# Fitting an antibody to a Thermosphaera response regulator

The binder covered a surface where a helix rich in acidic residues lay beside a strand and a short loop, with hydrophobic side chains among the charges. This surface belonged to the response regulator receiver protein of Thermosphaera aggregans, and the binder was an antibody Fv.

Target sequence: MVGNNIIVVTVGKGWVSSLASSEKLLVYDMDSRKILAEIPSPGINIDVLEDLLDEYDASILVSTSIPEESILAIEEGGVKIHIVKPVKLEEFLENL

Starting design: VH: QVQLVQSGAEVKKPGSSVKVSCKASGGKINDLALGWVRQAPGQGLEWVGSVIPPQGLTNYARKFQGRVTITADKSSNIAYMELTSLRFEDTAVYYCARAVGYYDSEFGSLVPTGMDVWGQGTTVTVSS VL: QSALTQPPSASGSPGQSVTISCTGTYNYPSLIIYFSWYQQHAGKVPKLMIFEDSKRPSGVPDRFSGSKSGNTASLTVSGLQAEDEADYYCSSSPFPLLSSVFGGGTKLTVL

Heavy- and light-chain residues carry the prefixes H: and L:, target residues carry none, and numbering is sequential along each chain. All structures and binding outcomes here came from computational prediction, not measurement.

At the start, the heavy chain lay mainly along the strand and loop from Leu36 to Pro42. The light chain covered the helical face, including acidic Asp47, Asp51, Asp54 and Glu55 and hydrophobic Val48 and Leu52. Each mutant was built on the best design so far and compared with it.

## 1. H:Phenylalanine 107 to isoleucine

Changing H:phenylalanine 107 to isoleucine seemed to diminish predicted affinity greatly. The ring, in CDR-H3, had rested against Pro40, Ser41 and Pro42, whereas the mutant could not be placed reliably. Aromatic faces stack well on prolines, which a branched side chain probably could not imitate.

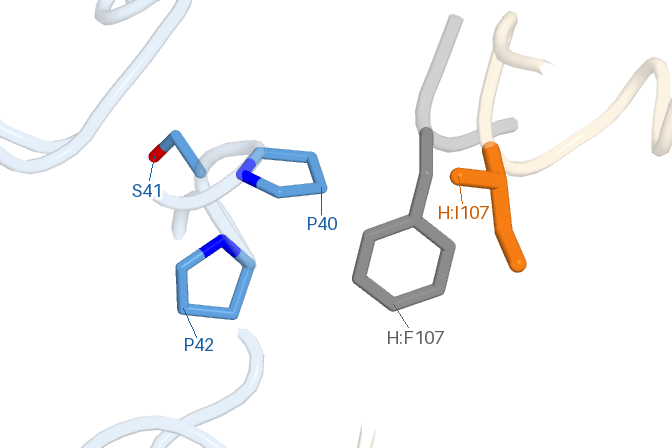
H:Phenylalanine 107 (gray) to isoleucine (orange), overlaid on the earlier pose, with target residues Pro40, Ser41 and Pro42 in blue. Here and below, any dashes link polar atoms that lie close in one sampled model; some don't hold up in repeat predictions, and the text doesn't count them.

## 2. L:Serine 30 to glycine

When it came to L:serine 30 to glycine, predicted binding got much worse. This CDR-L1 serine had touched Asp47 and Val48 and hydrogen-bonded to Asp51 through both backbone and side chain. No dependable pose emerged with glycine, which may have removed packing and loosened the loop.

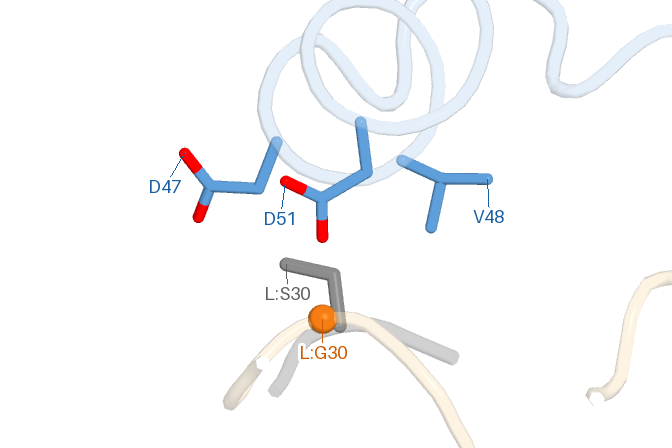
L:Serine 30 to glycine, overlaid on the earlier pose beside Asp47, Val48 and Asp51.

## 3. L:Tyrosine 28 to phenylalanine

With L:tyrosine 28 to phenylalanine introduced, we saw looser predicted binding. The CDR-L1 tyrosine had lain against Asp51, Asp54 and Glu55, hydrogen-bonding to the last. The mutant's placement was uncertain, but a ring without its hydroxyl plausibly had little to offer these carboxylates.

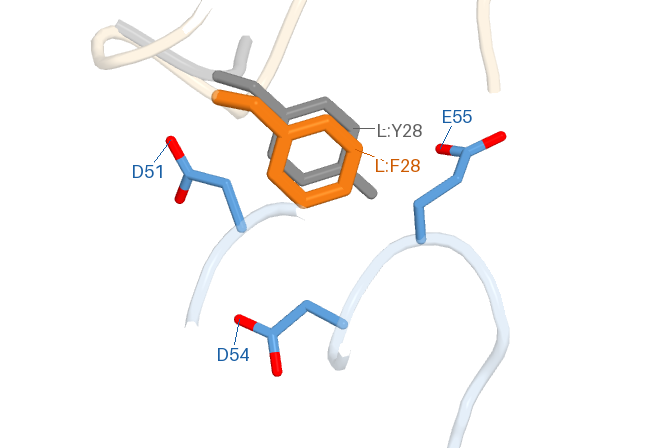
L:Tyrosine 28 to phenylalanine, with Asp51, Asp54 and Glu55.

## 4. H:Threonine 58 to lysine

H:Threonine 58 to lysine on the binder brought predicted binding down against the best design so far. In CDR-H2, threonine had paired backbone to backbone with Glu38 and also hydrogen-bonded to its side chain. The mutant gave no trustworthy pose. In this setting, disturbing the bonds to that side chain may have cost more than a positive charge could repay.

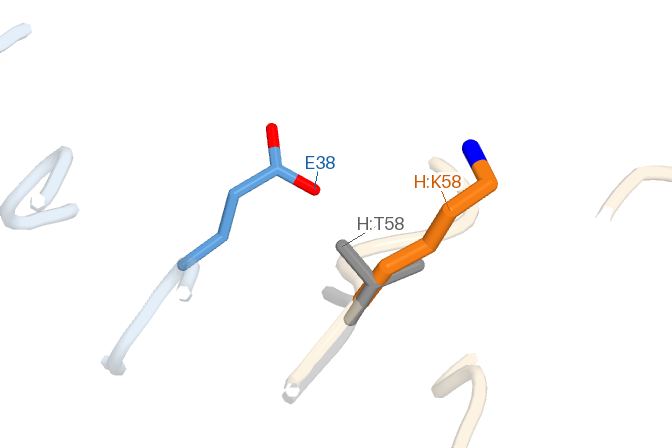
H:Threonine 58 to lysine, overlaid on the earlier pose beside Glu38.

## 5. H:Asparagine 59 to glutamate

The thing to know about H:asparagine 59 to glutamate was that it greatly weakened the modelled interaction. The CDR-H2 asparagine had hydrogen-bonded to Tyr56, and the mutant found no convincing position. Glutamate's side chain lacks the amide's hydrogen-bond donor, and its charge probably suited this acidic surface poorly.

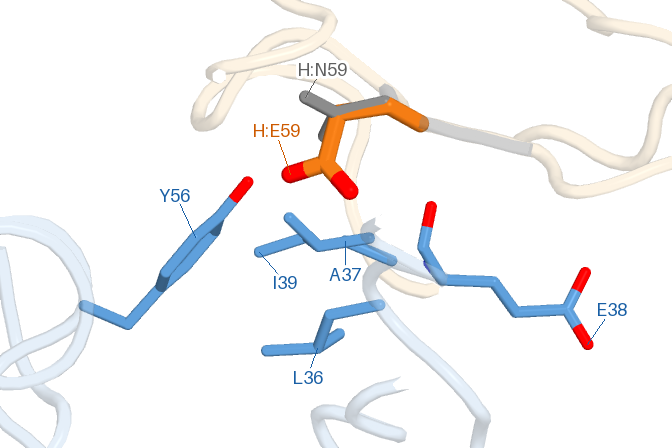
H:Asparagine 59 to glutamate, overlaid on the earlier pose near Leu36 through Ile39 and Tyr56.

## 6. L:Proline 29 to leucine

Changing L:proline 29 to leucine appeared to cut predicted affinity sharply. The proline had only grazed Asp51, so direct contacts did not explain the loss or the mutant's uncertain placement. Its rigid ring may have shaped CDR-L1 for its neighbours.

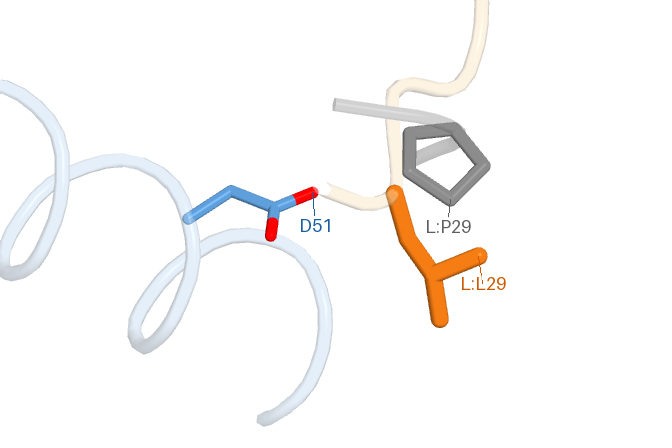
L:Proline 29 to leucine, overlaid on the earlier pose beside Asp51.

## 7. L:Tyrosine 28 to arginine

When it came to L:tyrosine 28 to arginine, predicted binding got much better, and this mutant became the best design so far. Arginine kept the packing against Asp51 and Asp54, replaced the hydrogen bond to Glu55 with a salt bridge, and added a hydrogen bond to the backbone of Asp54. A long, positive side chain likely complemented this acidic cluster.

Elsewhere, L:Leu31 gained contact with Leu52, and L:Phe95 with Pro40. H:Thr58 lost its bonds to the side chain of Glu38 but kept the backbone pairing.

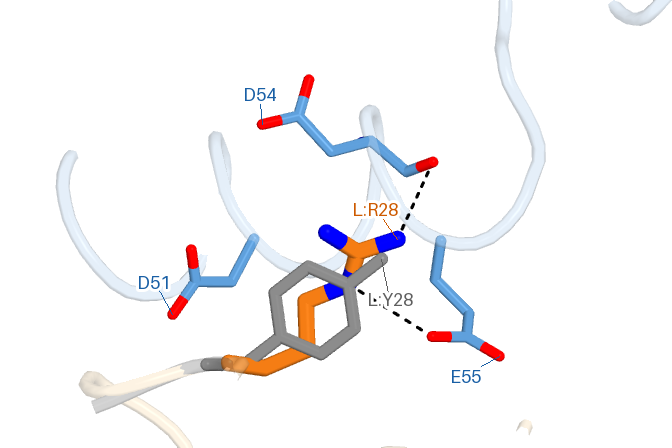
L:Tyrosine 28 to arginine, with Asp51, Asp54 and Glu55.

## 8. H:Phenylalanine 107 to threonine

Introducing H:phenylalanine 107 to threonine gave much looser predicted binding. The binder shifted, and threonine merely brushed Ile83 instead of covering Pro40, Ser41 and Pro42. As with isoleucine, a smaller, branched residue apparently could not replace the ring.

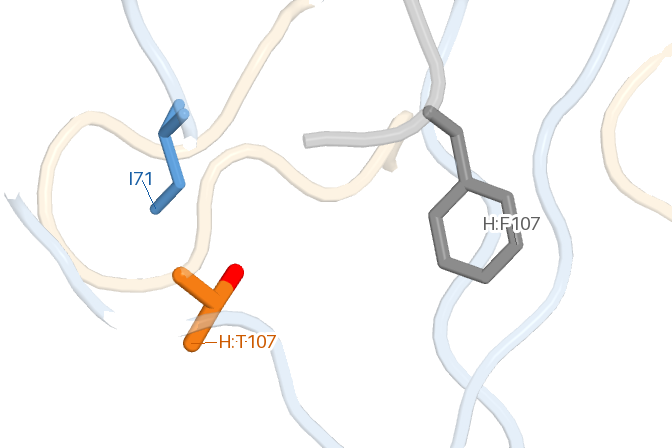
H:Phenylalanine 107 to threonine, with the earlier binder overlaid on the new pose and target Ile71 drawn.

## 9. H:Leucine 57 to valine

H:Leucine 57 to valine sent computed binding far below that of the best design so far. This CDR-H2 leucine had nestled against Lys24, Glu38, Ile39 and Pro40. The mutant's pose was unresolved, perhaps because valine was too short or branched too near the backbone.

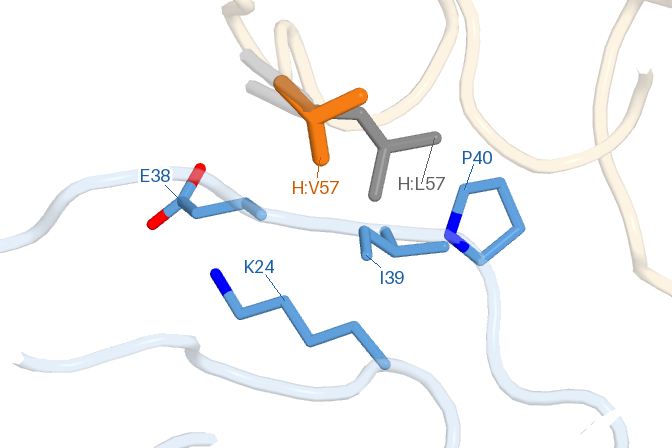
H:Leucine 57 to valine, with Lys24, Glu38, Ile39 and Pro40.

## 10. L:Serine 30 to tyrosine

The point about L:serine 30 to tyrosine was that it left the predicted interaction about as strong as before. Tyrosine lost serine's hydrogen bond to the Asp47 backbone and its side-chain bond to Asp51. It kept the bond from its own backbone to Asp51 and lay against Asp47, Val48 and Asp51, so packing may have offset the losses. Serine was retained.

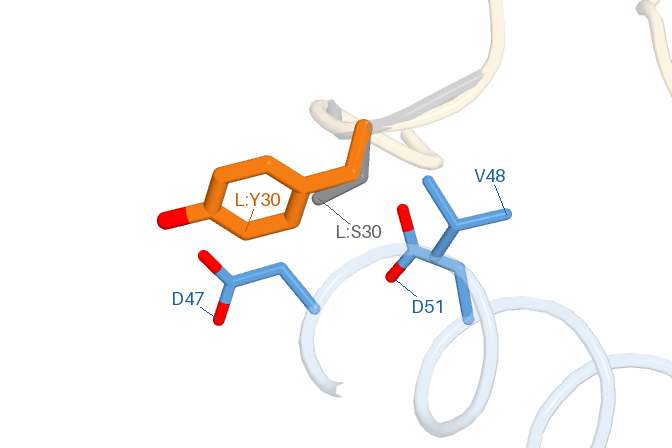
L:Serine 30 to tyrosine, with Asp47, Val48 and Asp51.

## 11. L:Proline 29 to phenylalanine

Changing L:proline 29 to phenylalanine seemed to reduce predicted affinity severely. Proline's contact with Asp51 had been marginal, yet its replacement again left the complex poorly defined. This supported a role in loop shape, although bulky replacements might also simply have lacked room.

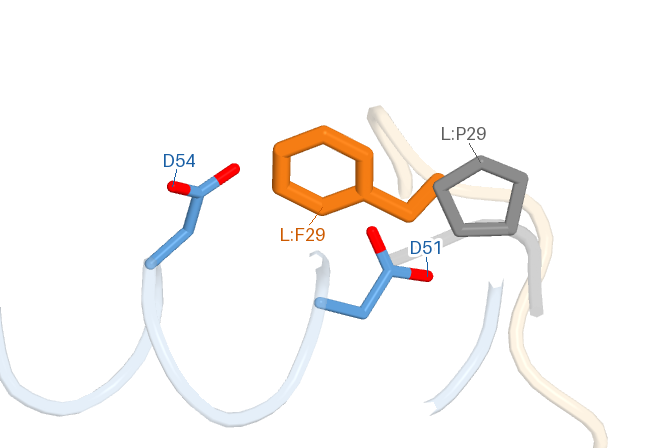
L:Proline 29 to phenylalanine, overlaid on the earlier pose near Asp51 and Asp54.

## 12. L:Leucine 31 to lysine

As for L:leucine 31 to lysine, modelled binding got much worse. Leucine had pressed against Asp51 and Leu52, whereas lysine made no lasting contact. Nearby in CDR-L1, L:Arg28 lost its bond to the Asp54 backbone, and L:Ser30 lost its hold on Asp47. Despite the surrounding acids, this position apparently needed hydrophobic packing.

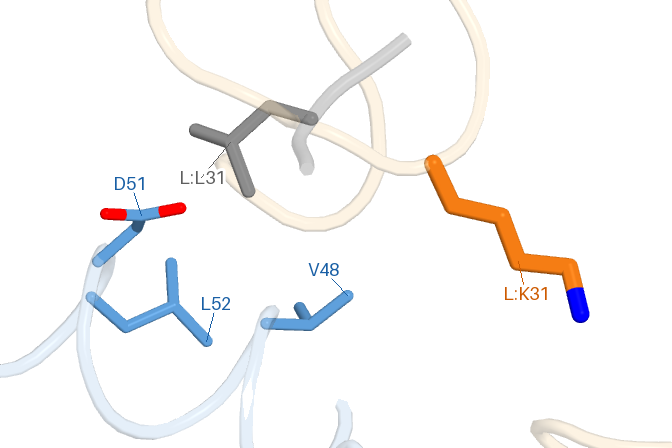
L:Leucine 31 to lysine, with Val48, Asp51 and Leu52.

## 13. H:Leucine 57 to isoleucine

With H:leucine 57 to isoleucine introduced, we saw far looser predicted binding. Isoleucine still met Glu38, Ile39 and Pro40 but missed Lys24. H:Asn59 also lost contact with Ala37, and L:Arg28 its bond to the Asp54 backbone. Isoleucine matches leucine in size but branches like valine, suggesting that shape mattered here.

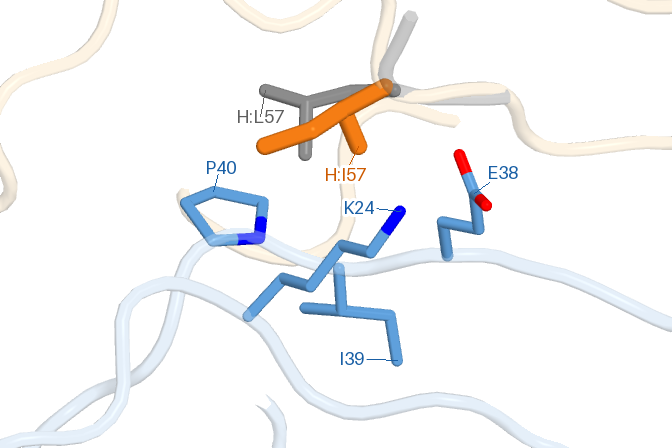
H:Leucine 57 to isoleucine, with Lys24, Glu38, Ile39 and Pro40.

## 14. L:Leucine 97 to tyrosine

L:Leucine 97 to tyrosine took predicted binding steeply down from the best design so far. The CDR-L3 leucine had touched Leu52, Glu55 and Tyr56. Tyrosine added a hydrogen bond to the Asp51 backbone but lost Tyr56, while L:Arg28 lost its bond to the Asp54 backbone. The larger ring probably disturbed the local fit.

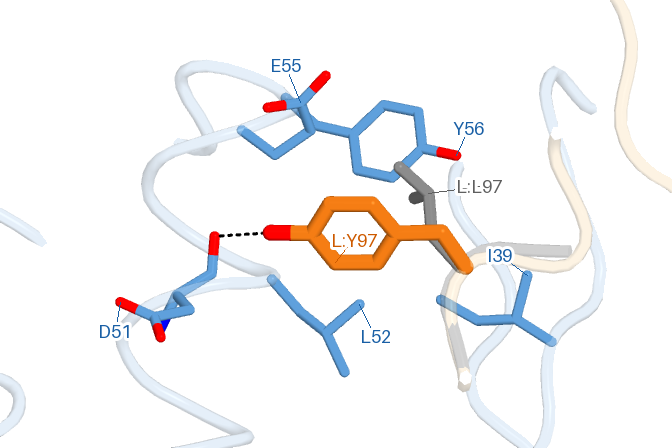
L:Leucine 97 to tyrosine, with Ile39, Asp51, Leu52, Glu55 and Tyr56.

## 15. L:Arginine 28 to asparagine

The thing to know about L:arginine 28 to asparagine was that it severely weakened the predicted interaction. Arginine had engaged Asp51, Asp54 and Glu55, while the mutant had no reliable pose. Though polar, asparagine presumably lacked the reach and charge to do the same.

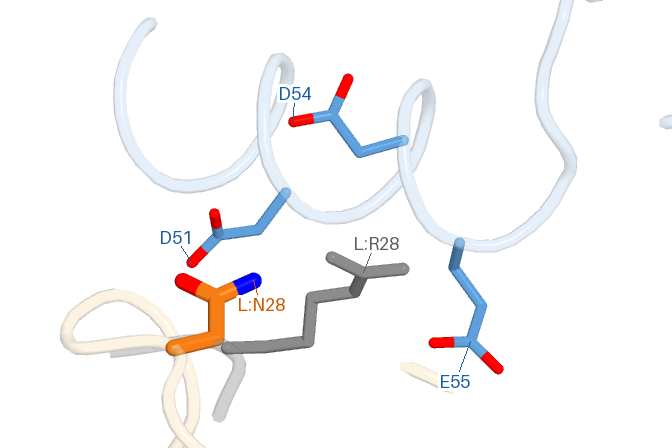
L:Arginine 28 to asparagine, overlaid on the earlier pose beside Asp51, Asp54 and Glu55.

## 16. L:Serine 30 to aspartate

Changing L:serine 30 to aspartate appeared to diminish computed affinity greatly. Serine had hydrogen-bonded to Asp51 and the Asp47 backbone, and the mutant could not be positioned with confidence. Since the much larger tyrosine had been tolerated, charge repulsion was a likelier cause than crowding.

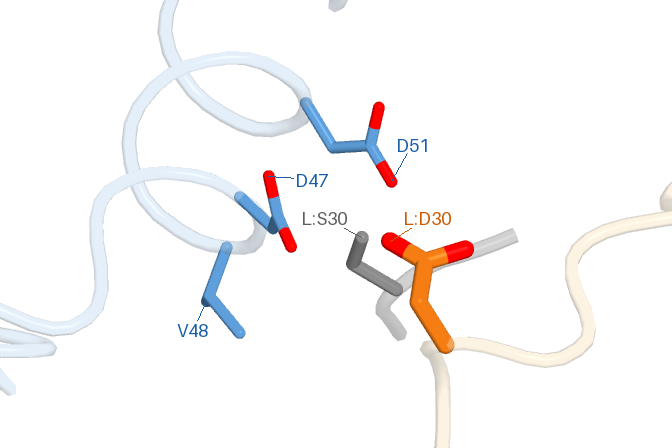
L:Serine 30 to aspartate, overlaid on the earlier pose beside Asp47, Val48 and Asp51.

## 17. H:Threonine 58 to lysine

When it came to H:threonine 58 to lysine, now alongside L:Arg28, predicted binding got better, and the mutation was kept. Both residues made only the backbone pairing with Glu38, so their contacts did not explain the gain.

Unlike in mutant 4, threonine had already lost its bonds to the Glu38 side chain. Replacing it may therefore have cost little while adding long-range attraction to an acidic target.

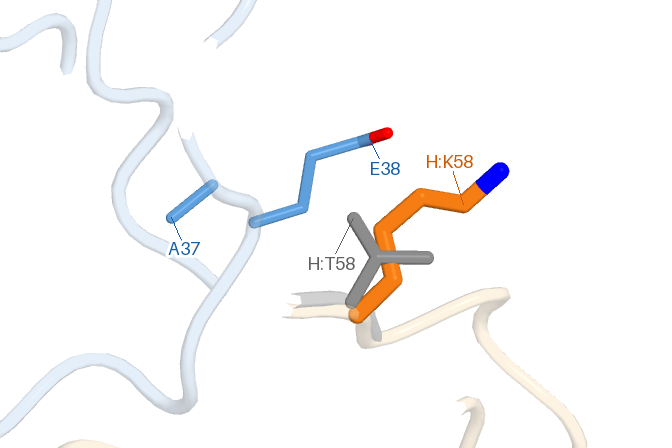
H:Threonine 58 to lysine, with Ala37 and Glu38.

## What the target wanted from a binder

The best design overall combined L:tyrosine 28 to arginine with H:threonine 58 to lysine. It was predicted to bind far better than the start, with a confidently modelled interface.

Final design: VH: QVQLVQSGAEVKKPGSSVKVSCKASGGKINDLALGWVRQAPGQGLEWVGSVIPPQGLKNYARKFQGRVTITADKSSNIAYMELTSLRFEDTAVYYCARAVGYYDSEFGSLVPTGMDVWGQGTTVTVSS VL: QSALTQPPSASGSPGQSVTISCTGTYNRPSLIIYFSWYQQHAGKVPKLMIFEDSKRPSGVPDRFSGSKSGNTASLTVSGLQAEDEADYYCSSSPFPLLSSVFGGGTKLTVL

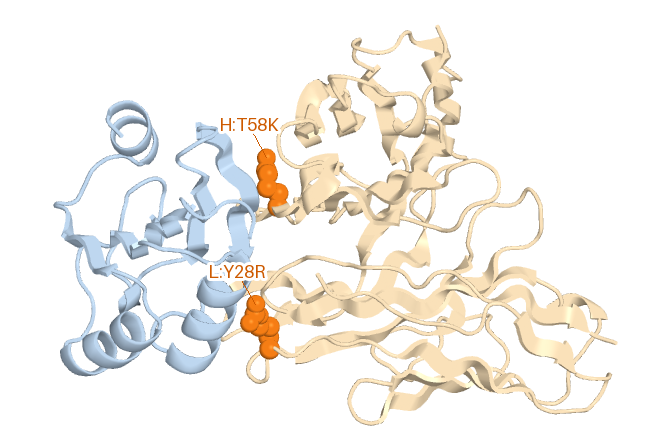
The final complex, with the target pale blue, the binder pale orange and the changed side chains, L:Arg28 and H:Lys58, as orange spheres.

Along the acidic helix, the predictions favored a long, positive side chain at L:28, proline at L:29, and serine or tyrosine at L:30. They preferred leucines at L:31 and L:97, against Leu52. Along the strand and loop, they favored an aromatic ring at H:107 over the prolines, leucine at H:57, and a neutral amide at H:59 reaching Tyr56. H:58 paired with the Glu38 backbone, and lysine helped there only once L:Arg28 was present.

The predictions argued against adding negative charge at L:30 or H:59, placing glycine at L:30, branching near the backbone at H:57 or H:107, and adding bulk at L:29 or L:97. Even on this acidic surface, they favored positive charge only where hydrophobic packing was preserved.